# Reshaping a minibinder for an MPN domain-containing protein

The target was an MPN domain-containing protein.

Target sequence: MPVHEGHRSRKKEQFRAHGLDAFADHEVLELLLYYAVPRQDTNPIAHRLMEKFGSLDAVFAADRAALEEVEGIGENASTLISLMFPMMRRIRASSGAHETILSDTEQAGAYFLDLFLGEREEKLYEACLDAKGRLLECHLVAEGDTESVQLNMRKIVENALKCGASSVLLSHNHPSGVALPSPADNATTLSVFDALRTVGVELADHIIVADDDFVSLRHNGLLPERKGNGYGI

Starting binder: DRAALLRRFMDQLYLLLQGQGTEETAREAWEAAKELARLEGEEYEGPPPETLREAYRQAKEFHRDNFTNPNRKRRR

The predicted pose of the binder on its target:
């Protein structure tokens, strides 16, 4: 057996026995690459990735084109690396249809902090909720530059109506900023609030995420009061 | 009114946290914070910033203390 073949077996067994806690960052990449780079030593490839991108999270957040510039990284390897953060987000979203309750600021903030983990670009999500605050669906509304208010508003209203939402949460991240709404965020949020209310859906909150921090617009008095009789709505 | 004052304060705070404030913006933010506290029946305890550097430091402290996630203590 080639030396790297035996090494692969030892690394796989090490993971199965003890998880990743004892692995160096390049060893995490080395192990992952076993499944996309057959019959080659992935150790030098893992080191080149760490040298180019500087950290484990930067490797997983990199564009596929940038990954493929690294010697030894082809389409299969770049696809696998690029899949990890989206896979985690998809797995989290799939579990929310039955058991996720987002009925207060703490629950909403925790949910979106986890959802934006590893995210390096600005994205806008909409979580559709039933009357009890149970998560029905969570939809990506926009990514990169959040362009037209009208386009985003149409998507937001359409998503809410299609899943029968009583209310929705909005959340977006500031990848290199602070957890605080910009003036444009405030204006846009009020427009969305009004649009949703016109069709009988409440904007429950807007959560701004940056790093491990968030701000709730509702908790901080930046949204109009919720409509209703004040008794359990 | 209070809602309009709060929104204006938040805009000014955002600029300060981005390092994009001016001395005038910093004074206006401090005055708005003082008036918002007064409207809540409280006394705002921070001194007025004498420099832009101090205004940025005060802005960071205010954000940490008043707009943190549930894993941090809130003053209000």
């Amino acid at each position: 057996m080639p030396v790297h073949e035996g090494h692969r077996s030892r690394k796989k067994e090490q993971f199965r026995a003890h998880g990743l806690d004892a692995f160096a960052d390049h060893e995490v990449l080395e192990l992952l690459l076993y499944y996309a780079v057959p019959r080659q030593d992935t150790n030098p490839i893992a080191h080149r990735l760490m040298e180019k991108f500087g950290s484990l999270d930067a490797v997983f957040a990199a564009d596929r084109a940038a990954l493929e510039e690294v010697e030894g990284i082809g389409e299969n390897a770049s696809t696998l690396i690029s899949l990890m953060f989206p896979m985690m987000r998809r797995i989290r979203a799939s579990s929310g249809a039955h058991e996720t309750i987002l009925s207060d600021t703490e629950q909403a903030g925790a949910y979106f902090l986890d959802l934006f983990l590893g995210e390096r670009e600005e994205k806008l999500y909409e979580a559709c909720l039933d009357a009890k605050g149970r998560l029905l669906e969570c939809h990506l509304v926009a990514e990169g530059d959040t362009e037209s208010v009208q386009l985003n508003m149409r998507k937001i209203v359409e998503n809410a109506l299609k899943c029968g939402a009583s209310s929705v949460l909005l959340s977006h991240n500031h990848p290199s900023g602070v957890a605080l709404p910009s003036p444009a965020d405030n204006a846009t949020t009020l427009s969305v609030f009004d649009a949703l209310r016109t069709v009988g859906v409440e904007l429950a909150d807007h959560i701004i995420v940056a790093d491990d921090d968030f701000v709730s617009l509702r908790h901080n008095g930046l949204l109009p009061e919720r409509k209703g009789n004040g008794y359990g709505i | 009114d209070r809602a309009a004052l709060l929104r204006r304060f938040m805009d000014q705070l955002y600029l300060l946290l981005q390092g994009q404030g001016t001395e005038e913006t910093a004074r206006e933010a401090w005055e708005a914070a003082k008036e918002l506290a007064r409207l809540e029946g409280e006394e705002y305890e921070g001194p007025p910033p004498e420099t832009l550097r101090e205004a940025y430091r005060q802005a960071k402290e205010f954000h940490r203390d008043n707009f943190t996630n549930p894993n941090r203590k809130r003053r209000r």

Everything said here about binding, structures and outcomes alike, was predicted by computation rather than measured.

## T68D + P70M

We begin with T68D + P70M, which ranked worse than the starting binder, our first template. The changes put an acid and a flexible hydrophobic side chain into the loop after binder helix 3. Neither binder could be placed reliably on the target, so contacts offered no explanation.

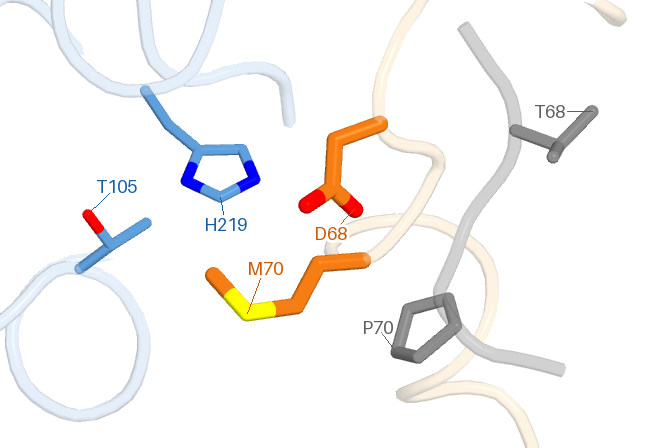
T68D + P70M near target T105 and H219, with the old binder laid onto the new pose, old side chains in gray, new ones in orange and target residues in blue. Here and below, any dashes link polar atoms that lie close in one sampled model; the text goes by what most predictions agree on, which may be fewer bonds.

## Y14I + F67L

With Y14I + F67L, the modelled interaction got weaker. Aromatic rings in binder helices 1 and 3 gave way to smaller aliphatic groups. The binding mode remained uncertain, so we cannot point to a lost contact.

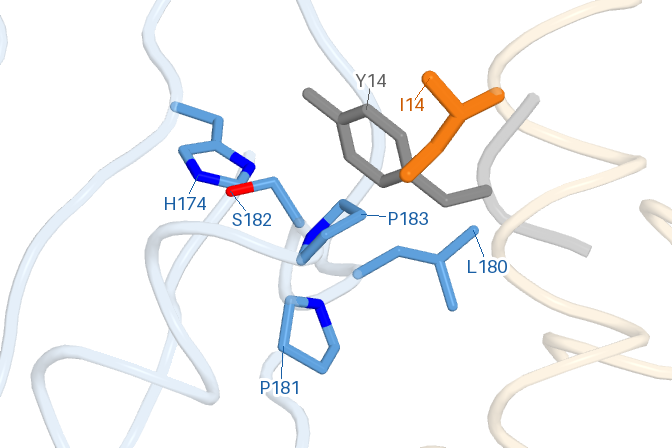
Y14I beside target H174, L180 and P183.

## L13W + Y14T

L13W + Y14T also ranked worse. It added a bulky ring to binder helix 1 and removed the one next door, again without producing a trustworthy pose.

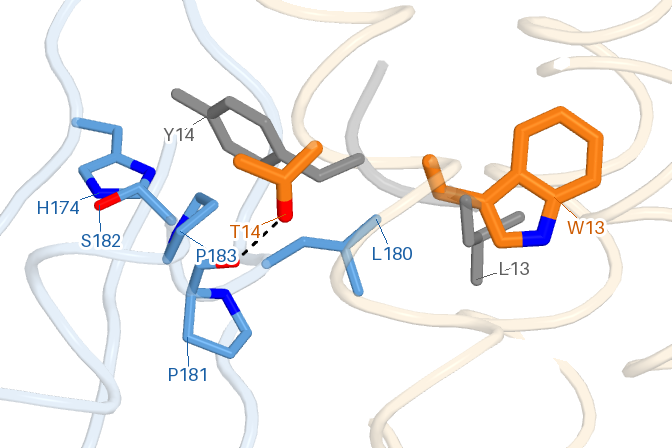
L13W + Y14T with target H174 and L180 through P183.

## L17P + F67L

Pairing L17P + F67L weakened the modelled interaction. Proline lacks the backbone hydrogen-bond donor that a helix uses and may have disturbed binder helix 1, though no dependable complex was available to support that idea.

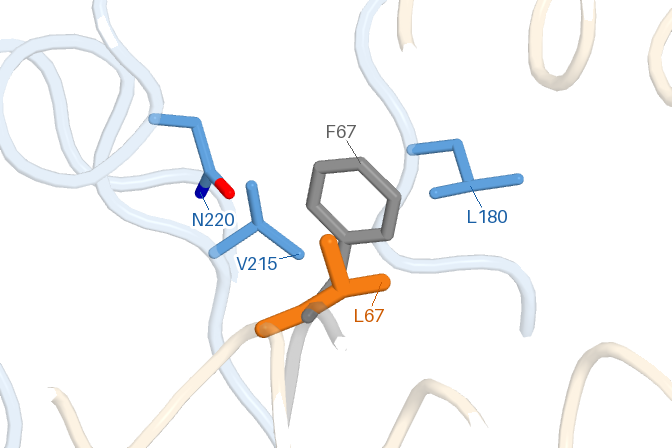
F67L near target L180, V215 and N220.

## N69V + P70Y

N69V + P70Y left the ranking essentially unchanged. A branched hydrophobic residue and an aromatic one in the binder's tail did not settle where it sat, and the starting sequence remained the template.

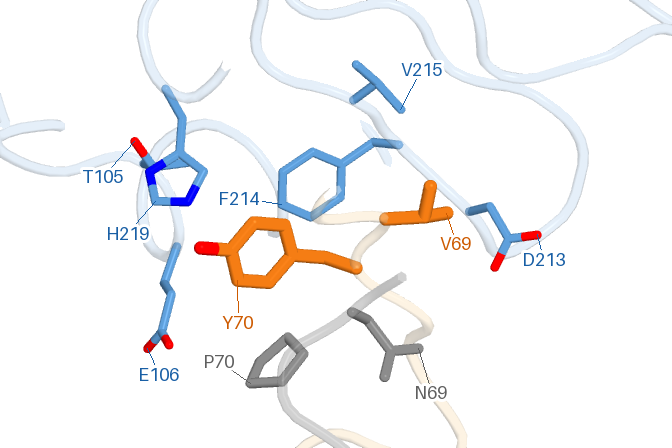
N69V + P70Y near target E106, F214 and H219, with the old binder laid onto the new pose.

## H63Y + P70K

H63Y + P70K ranked far better and became the template. Now we had a credible pose to read. In binder helix 3, Y63 lay against target V178 and L180 and hydrogen-bonded to the backbone of A179, while K70 in the tail found no lasting partner.

Tyrosine suits such a loop, since its ring can cover hydrophobic side chains while its hydroxyl reaches exposed backbone. That made Y63 the likelier contributor, although removing the tail's proline might have helped too, and neither change was tested alone.

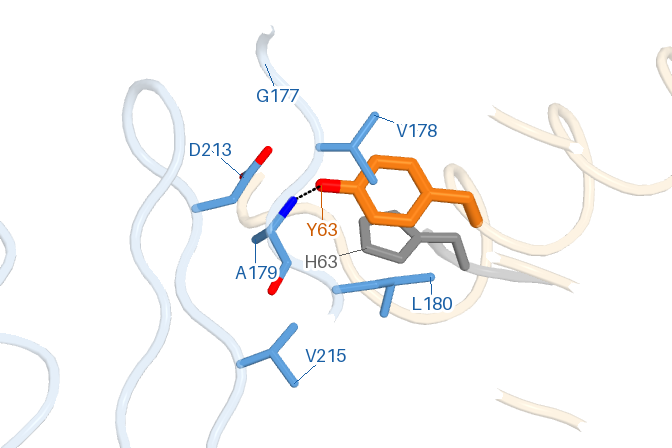
H63Y beside target V178, A179 and L180.

## L13I + N69K

The modelled interaction got much weaker with L13I + N69K. In binder helix 1, L13 had rested on target L180, which isoleucine only grazed. In the tail, K69 preserved asparagine's hydrogen bonds to target D212 and D213 and added a salt bridge to D212. That new charge pair apparently could not offset the costs, perhaps including a looser fit at L180.

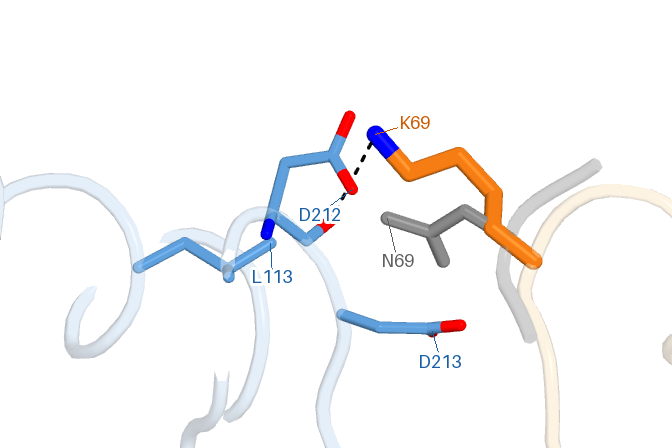
N69K with target L113, D212 and D213.

## D11R + F67A

D11R + F67A ranked far worse, and the binder no longer had a reliable placement. In the template, D11 on helix 1 had touched target P183 and hydrogen-bonded to N186, while F67 on helix 3 had covered target L180 and V215. Reversing the charge, removing the ring, or both could have been responsible.

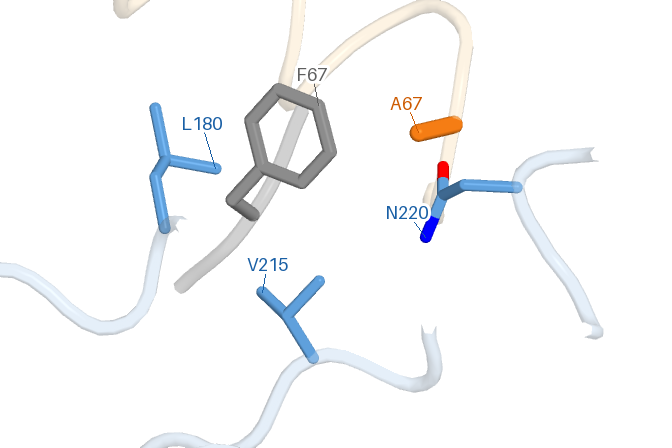
F67A near target L180, V215 and N220, with the variant laid onto the earlier design's pose.

## R7W + M10W

R7W + M10W ranked worse than the template. On binder helix 1, R7 had met target L190, and M10 had met target L222. The tryptophans kept those partners and spread further: W7 reached target N186, L217 and L222, hydrogen-bonding to the L222 backbone, and W10 reached target L180, P181, V215 and N220. The contacts did not explain the decline, a reminder that a broader footprint need not be a better fit.

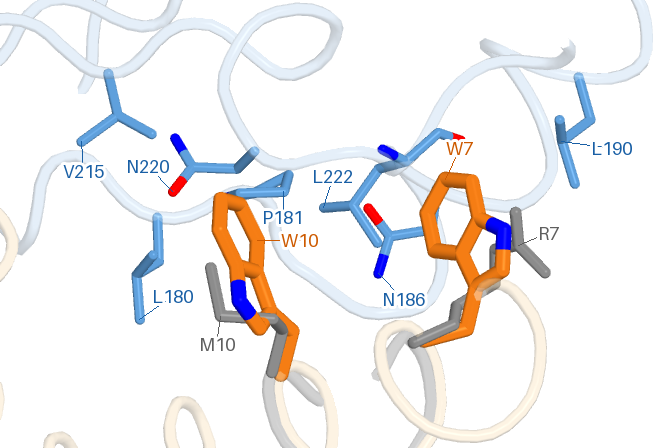
R7W + M10W among target L180, N186, L190 and L222.

## L6M + R7F

A weaker modelled interaction followed L6M + R7F, both in binder helix 1. L6 had nestled against target G221 and L222, whereas methionine merely brushed N220 and L222. F7 kept arginine's contact with target L190 and added N186 and L222. Looser packing at position 6, or the loss of arginine's polar end, may have outweighed the extra coverage.

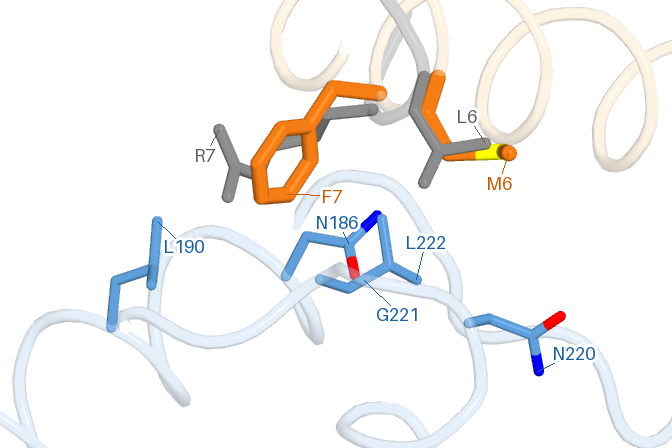
L6M + R7F beside target N186, L190, G221 and L222.

## L13M + R76E

L13M + R76E ranked far worse. Methionine, like isoleucine before it, hardly reached target L180. At the binder's tip, E76 skimmed target H219, where arginine had made no stable contact, and elsewhere binder F67 lost target V215. The repeated loosening at L180 suggested that leucine's shape mattered, although the charge reversal could also have contributed.

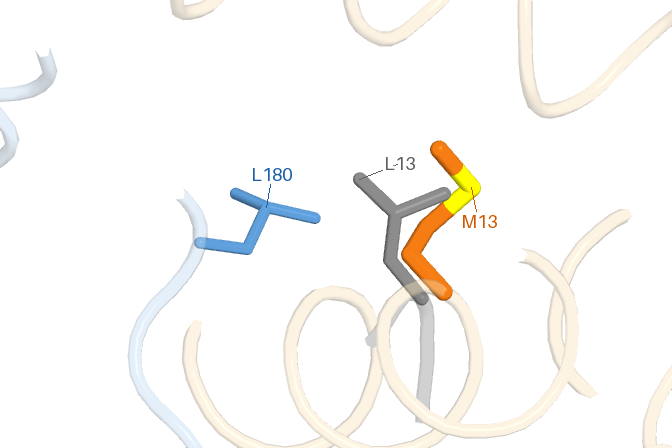
L13M next to target L180.

## Y63G + R72N

Y63G + R72N made the modelled interaction weaker. Glycine gave up tyrosine's contact with target V178 and its hydrogen bond to A179, leaving only a faint touch on L180. In the tail, N72 leaned on target H219, replacing arginine's hydrogen bond to the target F214 backbone. The binder moved, and its D11 lost target P183 and N186, consistent with the removal of an anchor.

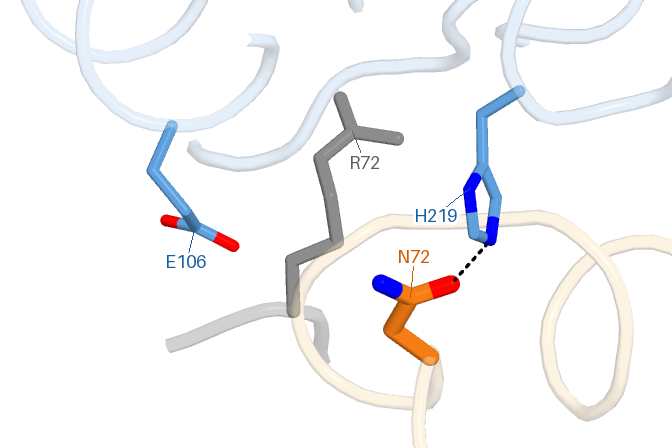
R72N near target E106 and H219, with the old binder laid onto the new pose.

## Q18M + Y63L

The design carrying Q18M + Y63L ranked far worse. On binder helix 1, M18 settled against target S176 and V178, where glutamine had only skimmed V178. L63 retained target L180 but lost V178 and the A179 hydrogen bond. Leucine has neither a flat ring nor a hydroxyl, so hydrophobic character alone seemed insufficient there.

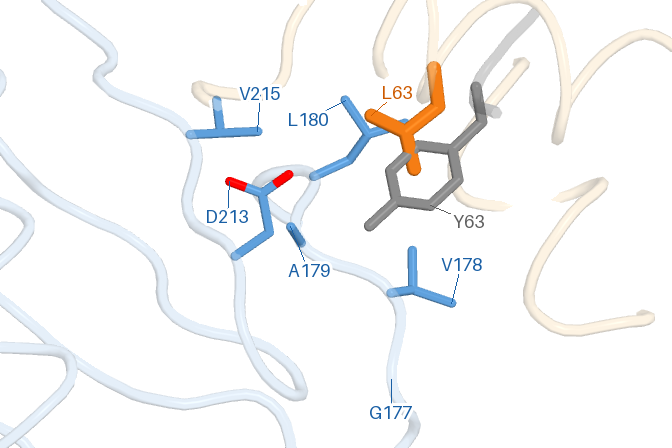
Y63L with target V178, A179 and L180.

## D11P + N69Y

With D11P + N69Y, the ranking got worse. P11 stayed against target P183 but could not make aspartate's hydrogen bond to N186. As the binder repositioned, Y69 gave up the bond to target D212, kept the one to D213, and gained T105, E106, F214 and H219. A proline inside helix 1 plausibly cost more than the tail's new contacts returned.

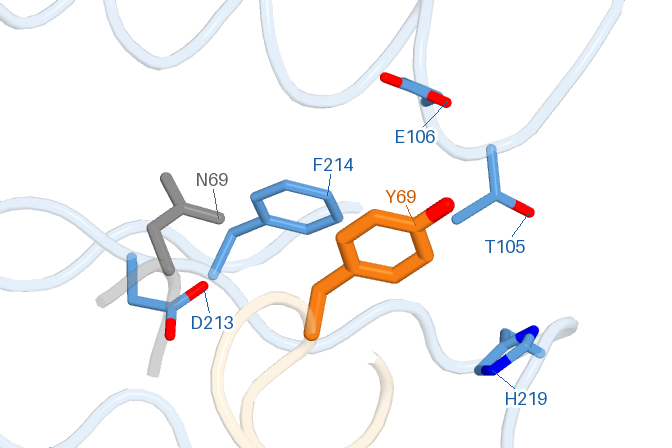
N69Y among target T105, E106, F214 and H219, with the old binder laid onto the new pose.

## R7L + D11E

R7L + D11E weakened the modelled interaction greatly. L7 touched target N186 and L222 in place of L190, E11 kept aspartate's contacts with target P183 and N186, and binder L6 lost target G221. These modest differences did not account for so large a drop, though this was another unfavorable design with a hydrophobic replacement for R7.

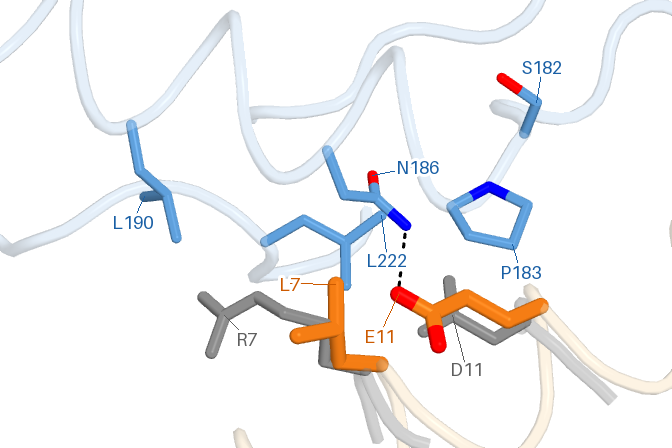
R7L + D11E near target P183, N186, L190 and L222.

## L17G + Y63L

L17G + Y63L ranked worse. Glycine removed the contact between binder position 17 and target V178, and may also have loosened helix 1. In the altered pose, L63 reached both target V178 and L180 but still lacked the A179 hydrogen bond. Every replacement of Y63 had lost that bond, which supported its importance without isolating it.

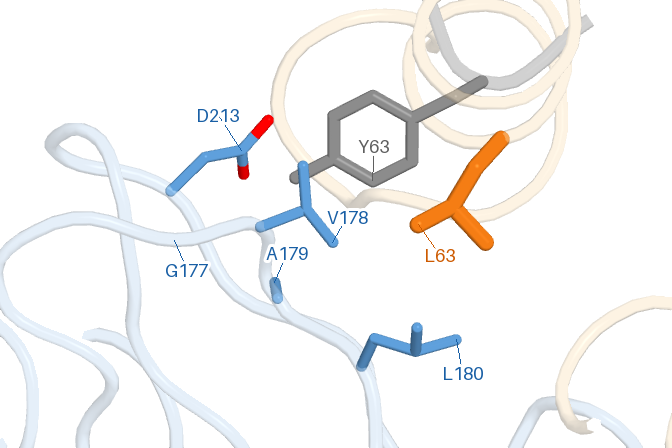
Y63L beside target G177 through L180.

## L13N + R72P

The modelled interaction became far weaker with L13N + R72P. Polar N13 scarcely met target L180, a poor substitute for leucine against leucine. P72 lost arginine's hydrogen bond to target F214 and lay against E106 and A110 instead. The binder shifted, its F67 leaving target V215 and its N69 losing the bond to target D213. Either change might have driven this.

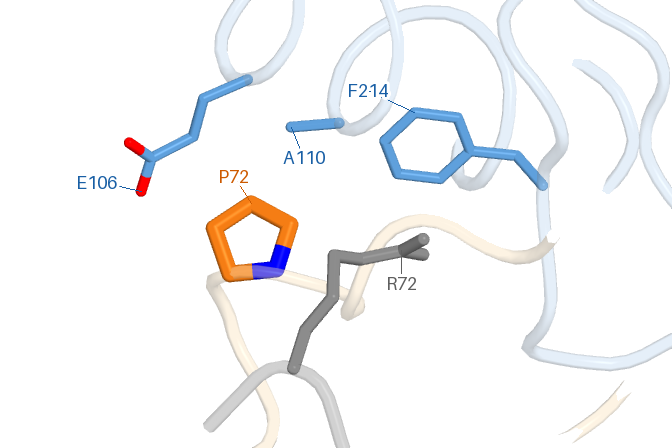
R72P near target E106, A110 and F214, with the old binder laid onto the new pose.

## Q20E + F67Y

Q20E + F67Y ranked far better, and both changes were kept. Binder loop position 20 had no persistent target contact before or after. On helix 3, F67 had covered target L180 and V215, whereas Y67 lay against target N220 and hydrogen-bonded to it through its own backbone.

The binder resettled: its L6 gained target N220, its R7 gained L222 and its M10 gained L180. Meanwhile binder L6 left target G221, and binder D11 left P183 and N186. The benefit probably came from this overall rearrangement, with tyrosine the likelier trigger, though an indirect effect of E20 could not be excluded.

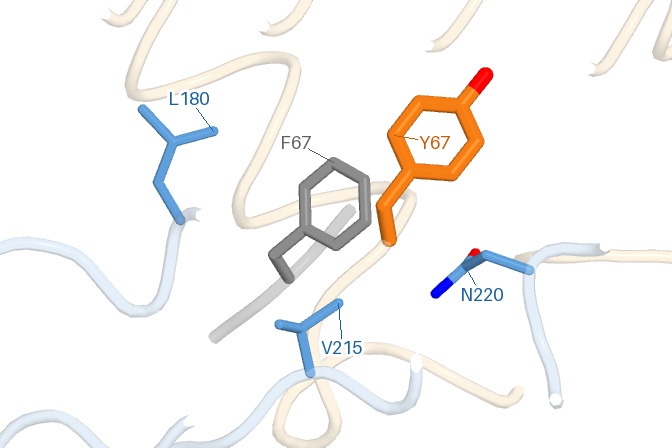
F67Y with target L180, V215 and N220.

## H63Y + P70K + Q20E + F67Y

The best design overall carried these four changes from the starting binder. It ranked far better than the start, and its interface was predicted with confidence.

Final binder: DRAALLRRFMDQLYLLLQGEGTEETAREAWEAAKELARLEGEEYEGPPPETLREAYRQAKEFYRDNYTNKNRKRRR

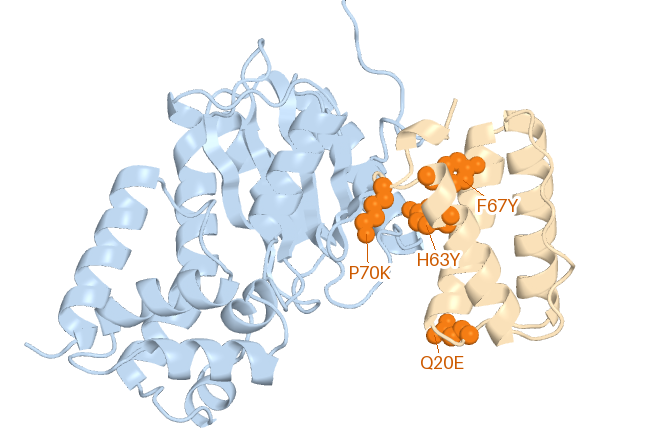
The whole final complex, with the target in pale blue, the binder in pale orange and side chains that differ from the start as orange spheres.

So what did this target want from a binder? The predictions favored hydrophobic cover for the target loop from V178 to P183, centered on L180. Binder M10, L13, Y14 and Y63 all converged on that leucine, with binder K60 against target V178. The best-supported preferences were tyrosine at 63, offering a ring plus a hydrogen bond to the target A179 backbone, and leucine at 13, whose fit isoleucine, methionine and asparagine did not reproduce.

Around target N220 and L222, the predictions favored a mix of packing and hydrogen bonding: leucine at binder position 6, arginine at 7 bonding to the L222 backbone, and tyrosine at 67 against N220. Along target D212 to F214, they favored a polar binder tail. There T68 hydrogen-bonded to target D213, N69 paired backbone to backbone with target F214, and K70, initially without a partner, formed a salt bridge with target D212.

Because the changes came in pairs, the cautions remain inferences. The predictions argued against stripping the rings from binder positions 14, 63 or 67, making position 7 hydrophobic, and putting proline or glycine into the contacting helices. Larger side chains that simply touched more of the target were no guarantee of a stronger modelled interaction.